# Substitutions in a minibinder against a Moraxella lacunata periplasmic protein

A tyrosine lying beside a glycine-rich turn marked the site on the target, a periplasmic protein from Moraxella lacunata. The binder was a 68-residue, three-helix protein. All structures and effects on binding described here were computed, not measured.

Target sequence: MKALIIIAFFMLLPNTSFAYENPDQKATCYLFKNNKLQKKSACLMQTGGGAGGMYAILTFNNKKYHFETETMTGNYEITYYPNNNLNKPTSVAPYYRDQKTLKILTQKESESRENLLACRKTKDSTLDFCYRSY

Starting binder: QPPQFPFTDEEILAMIAELVRKVSDPEEGFELFLEIIEALSGATFSPMQKRFFKARFYKYRREFKKAQ

Predicted structure:
Amino acid sequence: MKALIIIAFFMLLPNTSFAYENPDQKATCYLFKNNKLQKKSACLMQTGGGAGGMYAILTFNNKKYHFETETMTGNYEITYYPNNNLNKPTSVAPYYRDQKTLKILTQKESESRENLLACRKTKDSTLDFCYRSY
Amino acid sequence: QPPQFPFTDEEILAMIAELVRKVSDPEEGFELFLEIIEALSGATFSPMQKRFFKARFYKYRREFKKAQ
């Protein structure tokens, strides 16, 4: 009953896509602990969007690292879901590392360089994760 | 028939808000949301898109309940 009422309100809208999914991409994923590289390997990156956000989900060492970026408000806040628990989001701060040296870059340094790692770090540093796609 | 319009983010949020008000069980609410957006879009979403939409639904559900 409830779905039929809601469907009736939206039946006047044309069939259009409001979601997208990009082709799967190969990437390289990096895990850091205490600023030291712990693991680096090839990973699968899946990206898409809709409903006011974009996702990047990295499958790395048989774990999914699920990040979402808010796009509707223009704040571009990034959320991570530890242990793939969609009810327990946590915020991550974006930052960059140099691809070759792995050194952390300031915002100004990242704006003037190419070949960066996109990095996400939780406030308590339980996750420090970087990736680069080809 | 009215002119073709894409679904906006605002329309998606309005749909979620209505489901949050009318359906107390979050799992049932998400299943209805998914059924509706698949039917209206004519799409069958991939498992990854469904995971993403579930995360989005739960996010906005938390926000709408806090605003009440």

In the starting model, binder helix 3 lay across the target's strands, with binder Phe52 beside that tyrosine, target Tyr55. Each trial was compared with the template, the best design up to that point, and substitutions were carried forward only where stated.

Trial 1. Q4G+S46N+A55F changed loop residues Gln4, which grazed target Asn15, and Ser46, which hydrogen-bonded to target Glu21, along with helix 3 Ala55, seated against target Tyr81 and Leu86. In silico, affinity declined sharply relative to the template. No reliable pose emerged. Phenylalanine may have been too large for the space at 55, although its effect was not isolated.

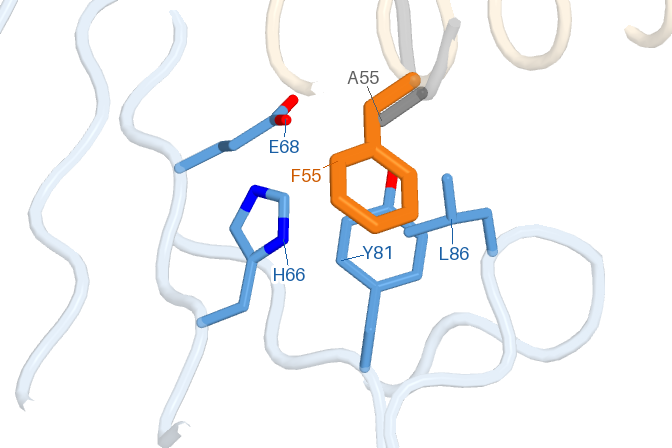
A55F laid onto the template's pose near target His66, Glu68, Tyr81 and Leu86, with the old side chain gray, the new one orange and target residues blue. These views use one predicted model apiece and draw its polar contacts as dashes; the text goes by what most predictions agree on, which may be fewer bonds.

Trial 2. V23T+A55R+Y60F altered Ala55 again, loop residue Val23, which had no steady partner, and helix 3 Tyr60, which hydrogen-bonded to the backbone of target Ala51. Predicted binding favored the template by a wide margin. The variant could not be placed with confidence; crowding at 55 and loss of the tyrosine hydroxyl were both plausible causes.

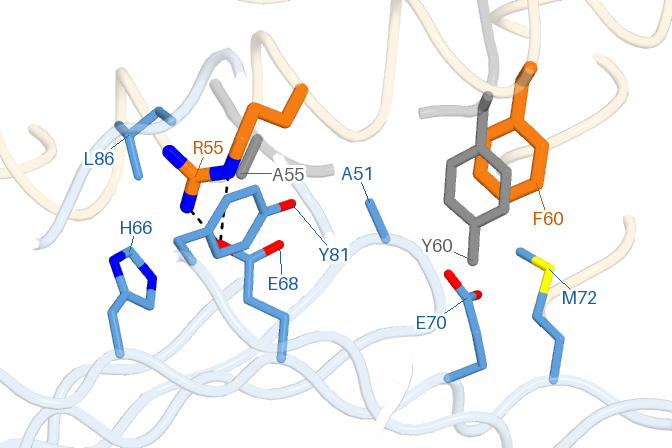
A55R+Y60F with target Ala51, Glu68, Tyr81 and Leu86.

Trial 3. Q4A+F52M replaced Gln4 and Phe52, whose ring rested on target Gly49, Gly50, Gly53, Met54, Tyr55 and Glu68. The computed effect on binding was strongly unfavorable, and the complex was left undefined. Glycines expose flat backbone, which probably suited a ring better than flexible methionine.

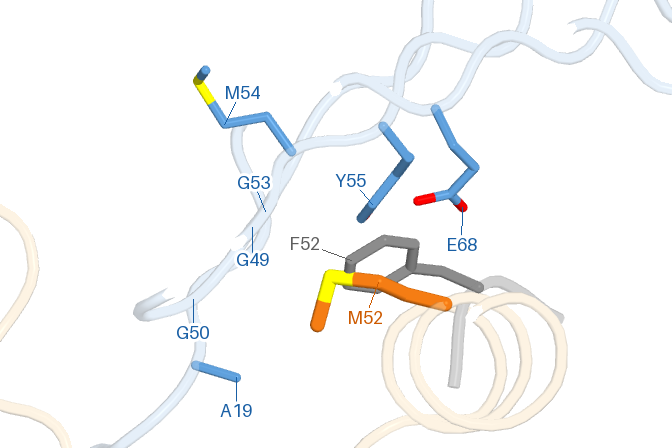
F52M with target Gly49, Gly50, Gly53, Tyr55 and Glu68.

Trial 4. M48S+F52N+Y60E changed Phe52, Tyr60 and helix 3 Met48, which lay against target Gln46, Tyr55 and Ile57. The swap was predicted to leave a far weaker binder. Without a dependable pose, no single substitution could be blamed, though losing the ring at 52 was again a candidate.

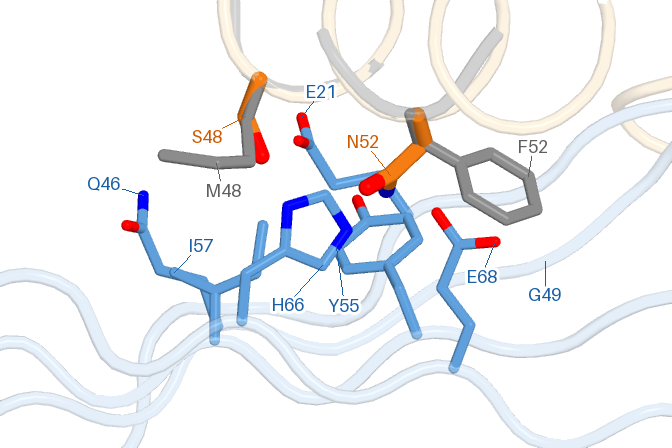
M48S+F52N laid onto the template's pose, with target Gln46, Tyr55, Ile57 and Glu68.

Trial 5. Q4L alone replaced the loop glutamine that grazed target Asn15. So edited, the binder was expected to bind less strongly. Leu4 packed against target Asn15 and binder Phe5 reached target Phe18 and Ala19, but binder Asp9 and Met48 lost packing with target Gly52 and Gln46, respectively. This mixed exchange did not clearly explain the decline.

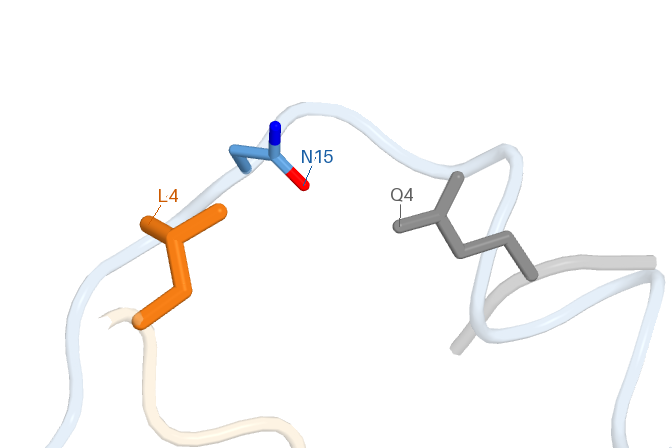
Q4L with target Asn15, the old binder laid onto the new pose.

Trial 6. Y58A truncated a helix 3 tyrosine that covered target loop residues Leu86 and Asn87. The model indicated a greatly weakened interface and gave no trustworthy pose. Alanine was presumably too short to engage this loop.

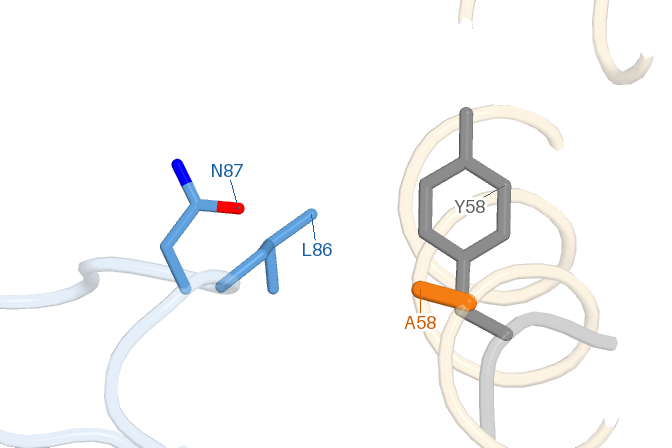
Y58A with target Leu86 and Asn87.

Trial 7. A55L+R56I changed Ala55 and neighboring Arg56, which hydrogen-bonded to the backbone of target Ala51 and Gly52 and formed salt bridges with target Glu68 and Glu70. Computed affinity fell far below the template's, and no clear binding mode remained. Isoleucine cannot supply those polar interactions, and leucine may have crowded position 55.

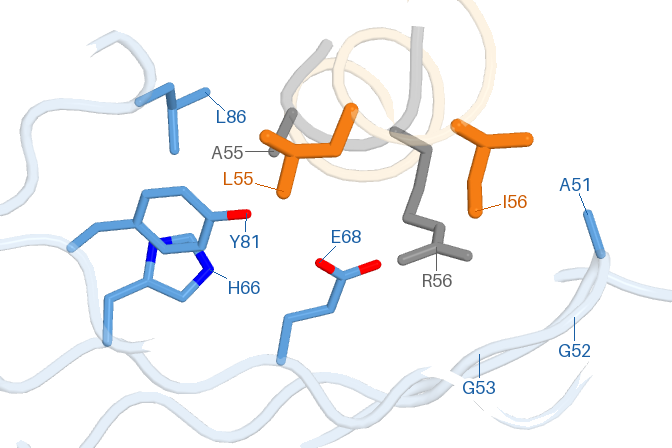
A55L+R56I with target Ala51, Gly52, Glu68 and Tyr81.

Trial 8. E18S+L19R+A55P altered Ala55 and two helix 1 residues: Glu18, which brushed target Ile6, and Leu19, which packed against it. The template held a large advantage in predicted binding. The variant's placement was uncertain. Proline may have distorted helix 3, while arginine put a charge at a formerly hydrophobic contact.

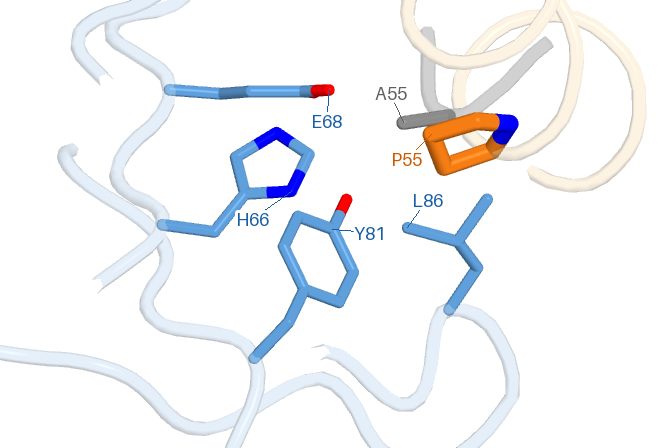
A55P with target His66, Glu68, Tyr81 and Leu86.

Trial 9. R51Y+F64Y changed two helix 3 residues. Arg51 hydrogen-bonded to target His66 and Asn84 and touched target Leu86, whereas Phe64 had no steady contact. The predicted effect on binding was favorable, and the variant became the template. Tyr51 hydrogen-bonded to target His66 and the Asn84 backbone and packed against target Ile57, His66 and Leu86. A ring offering both packing and a hydroxyl probably suited this mixed surface. Tyr64 stayed clear of the target, but an indirect contribution was not excluded.

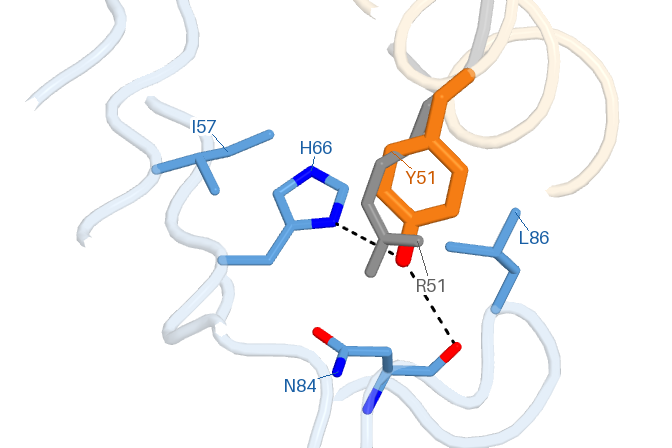
R51Y with target Ile57, His66, Asn84 and Leu86.

Trial 10. F7Y+D9E+Y58E replaced Tyr58, loop residue Phe7, which skimmed target Ser17, and helix 1 Asp9, which hydrogen-bonded to the target's Gly52 backbone and touched its Met72. The result was a much weaker predicted binder. In a shifted pose, Glu9 added a hydrogen bond to the backbone of target Ala51, but Tyr7 and Glu58 found no lasting partners. As with Y58A, releasing target Leu86 and Asn87 was a likely cost.

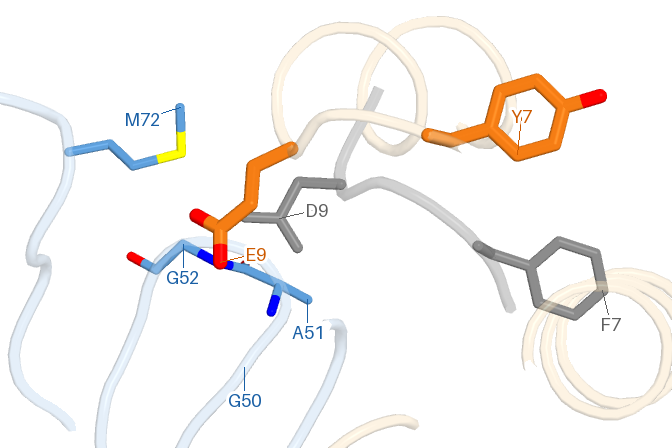
F7Y+D9E with target Gly50, Ala51, Gly52 and Met72.

Trial 11. Q4L+M48S+F52H changed Gln4, now grazing target Thr16 and Phe18, Met48, against target Tyr55 and Ile57, and Phe52, over the target's glycines. The variant was predicted to bind more strongly and became the template. His52 kept most of the ring's packing and added hydrogen bonds to target Glu68 and the Gly50 backbone. Ser48 hydrogen-bonded to target Gln46, while Leu4 made no steady contact. The new polar bonds probably accounted for the gain, though the substitutions' shares could not be separated.

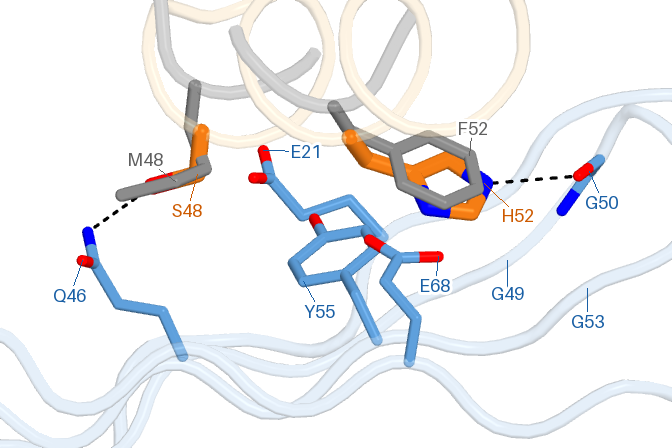
M48S+F52H with target Gln46, Gly50, Tyr55 and Glu68.

Trial 12. S46D replaced the loop serine hydrogen-bonded to target Glu21. The modelled interface weakened. Asp46 still bonded to that glutamate through its backbone but brought two negative charges together, suggesting repulsion. Binder Ser48 also switched its hydrogen bond from target Gln46 to target Tyr55.

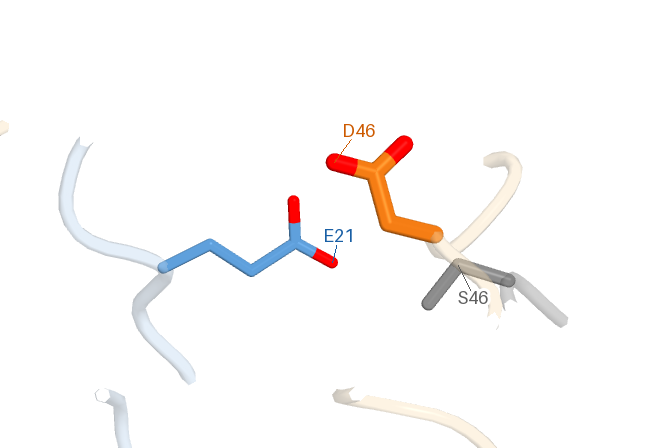
S46D with target Glu21.

Trial 13. Y58N exchanged the tyrosine lying on target Leu86 and Asn87. In silico, affinity was on par with the template, which was retained. Asn58 hydrogen-bonded to target Asn87 and the Leu86 backbone, apparently compensating for the lost packing as alanine and glutamate had not.

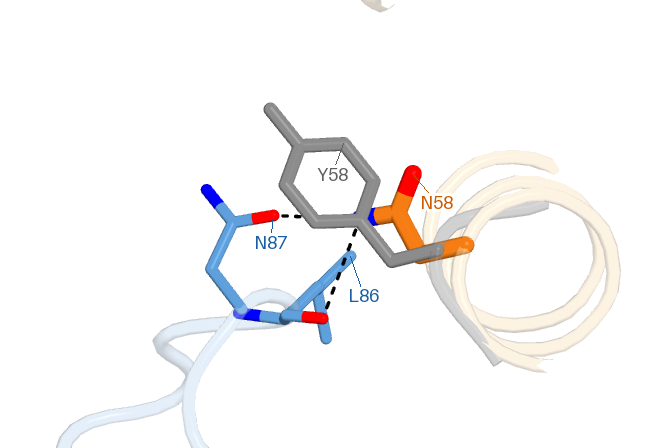
Y58N with target Leu86 and Asn87.

Trial 14. S41Y+Q49Y+K59Y replaced helix 2 Ser41, against target Phe18, and helix 3 residues Gln49, against target Glu21, and Lys59, salt-bridged to target Glu70. The binding prediction went heavily to the template. The pose moved, and none of the new tyrosines engaged the target consistently. Added bulk and the lost salt bridge may both have mattered.

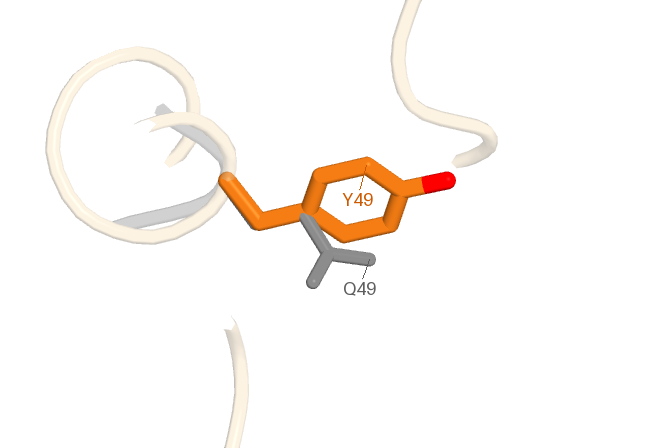
Q49Y, the old binder laid onto the new pose.

Trial 15. R56T shortened the arginine that linked the target's Ala51 and Gly52 backbone with its Glu70. The computed effect on binding was unfavorable. Thr56 only brushed target Ala51 and Glu68, evidently lacking the reach and charge to replace arginine's hydrogen bonds and salt bridge.

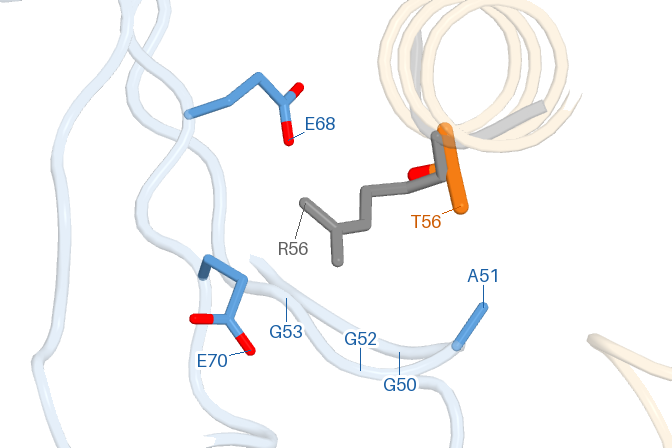
R56T with target Ala51, Gly52, Glu68 and Glu70.

Trial 16. K59A+R62K changed Lys59, paired with target Glu70, and helix 3 Arg62, which hydrogen-bonded to the target's Leu86 backbone and rested on its Pro89. These substitutions were expected to leave a far weaker binder. Ala59 lost the salt bridge, and Lys62 scarcely reached target Pro89. Together, the losses probably loosened this end of the helix.

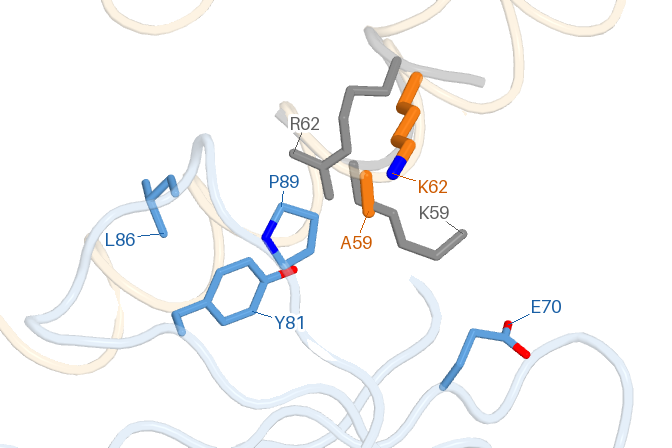
K59A+R62K with target Glu70, Tyr81, Leu86 and Pro89.

Trial 17. F7Y+I37Y+R62V altered Arg62 along with Phe7 and helix 2 Ile37, both then against target Phe18. The edited binder was predicted to bind less strongly. Both tyrosines kept that contact, but Val62 disengaged and binder Tyr60 lost its bond to the backbone of target Ala51. Removing arginine was the likeliest cause, though it was not tested alone.

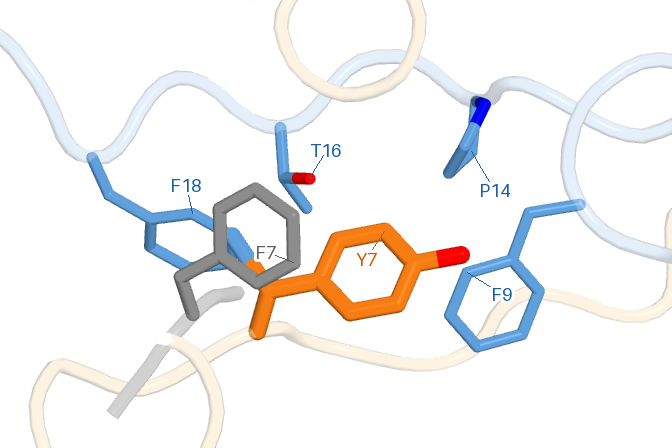
F7Y with target Phe9, Pro14, Thr16 and Phe18, the old binder laid onto the new pose.

Trial 18. P3K replaced a proline in the N-terminal loop that lightly touched target Thr16 and Ser17. The model indicated a stronger interface, and the variant became the template. The pose shifted, forming backbone-to-backbone hydrogen bonds between Lys3 and target Glu21 and between binder Phe5 and target Ala19. Phe5 also packed against target Tyr20 and Glu21, while binder Phe7 and Ile12 left target Phe18. Proline lacks a backbone NH, so its removal may have permitted strand-like pairing; the lysine showed no salt bridge.

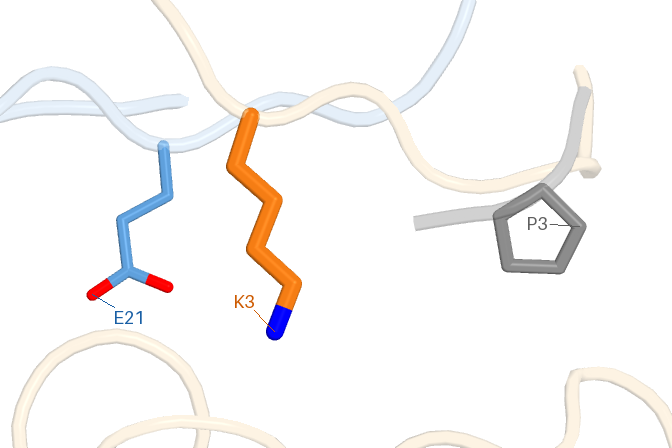
P3K with target Glu21, the old binder laid onto the new pose.

Trial 19. F7Y+S48F changed Phe7, whose backbone now paired with target Ala19, and Ser48, hydrogen-bonded to target Gln46. Computed affinity dropped steeply relative to the template. Tyr7 lost the pairing and merely grazed target Phe18. Phe48 packed against target Gln46, Ile57 and Lys64 without serine's hydrogen bond. The added packing apparently did not repay the lost polar interactions.

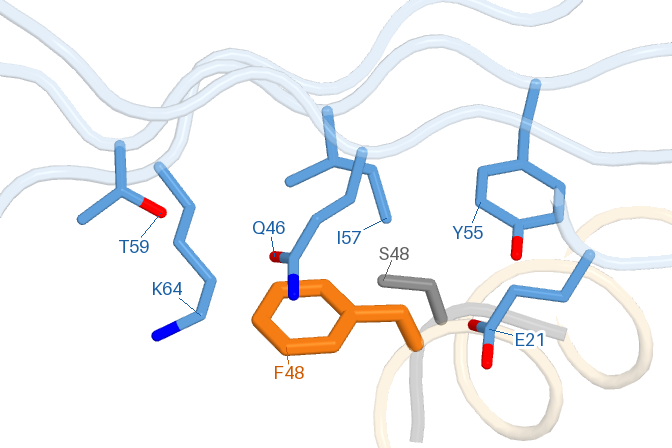
S48F with target Gln46, Tyr55, Ile57 and Lys64, the old binder laid onto the new pose.

The best design came from trial 18 and carried P3K+Q4L+M48S+R51Y+F52H+F64Y. Its predicted binding was far better than the starting binder's, and its interface was modelled with confidence.

Final binder: QPKLFPFTDEEILAMIAELVRKVSDPEEGFELFLEIIEALSGATFSPSQKYHFKARFYKYRREYKKAQ

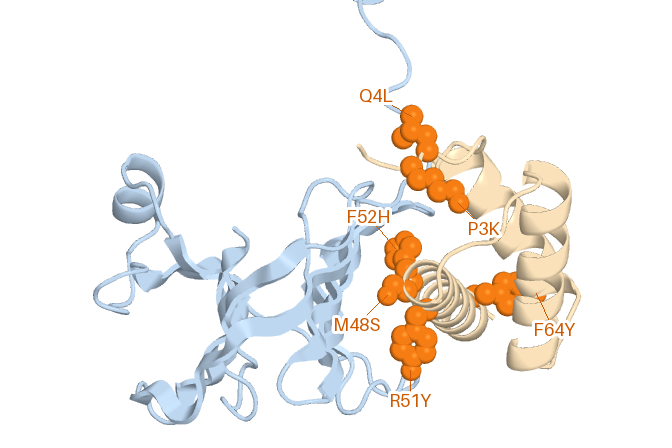
The whole final complex, with the target pale blue, the binder pale orange and side chains that differ from the start as orange spheres.

Overall, the predictions favored an interface carried by binder helix 3. At its center, they preferred a flat ring at 52 over the target's glycines, with histidine also bonding to target Glu68. They favored serine at 48 for target Gln46 and tyrosine at 51 beside target Asn84, although all three arrived in combined substitutions. Long, positive side chains suited 56 and 59, facing target Glu70, and arginine at 62 reached the target's Leu86 backbone. Position 58 needed to engage target Leu86 and Asn87, through either tyrosine packing or asparagine hydrogen bonds. Outside the helix, the models favored an N-terminal backbone able to pair with target Ala19 and Glu21. They argued against proline at 3, a negative charge at 46, threonine at 56 and alanine at 58. Every replacement of Ala55 also fared badly, always alongside other changes, suggesting that this position is best left as alanine.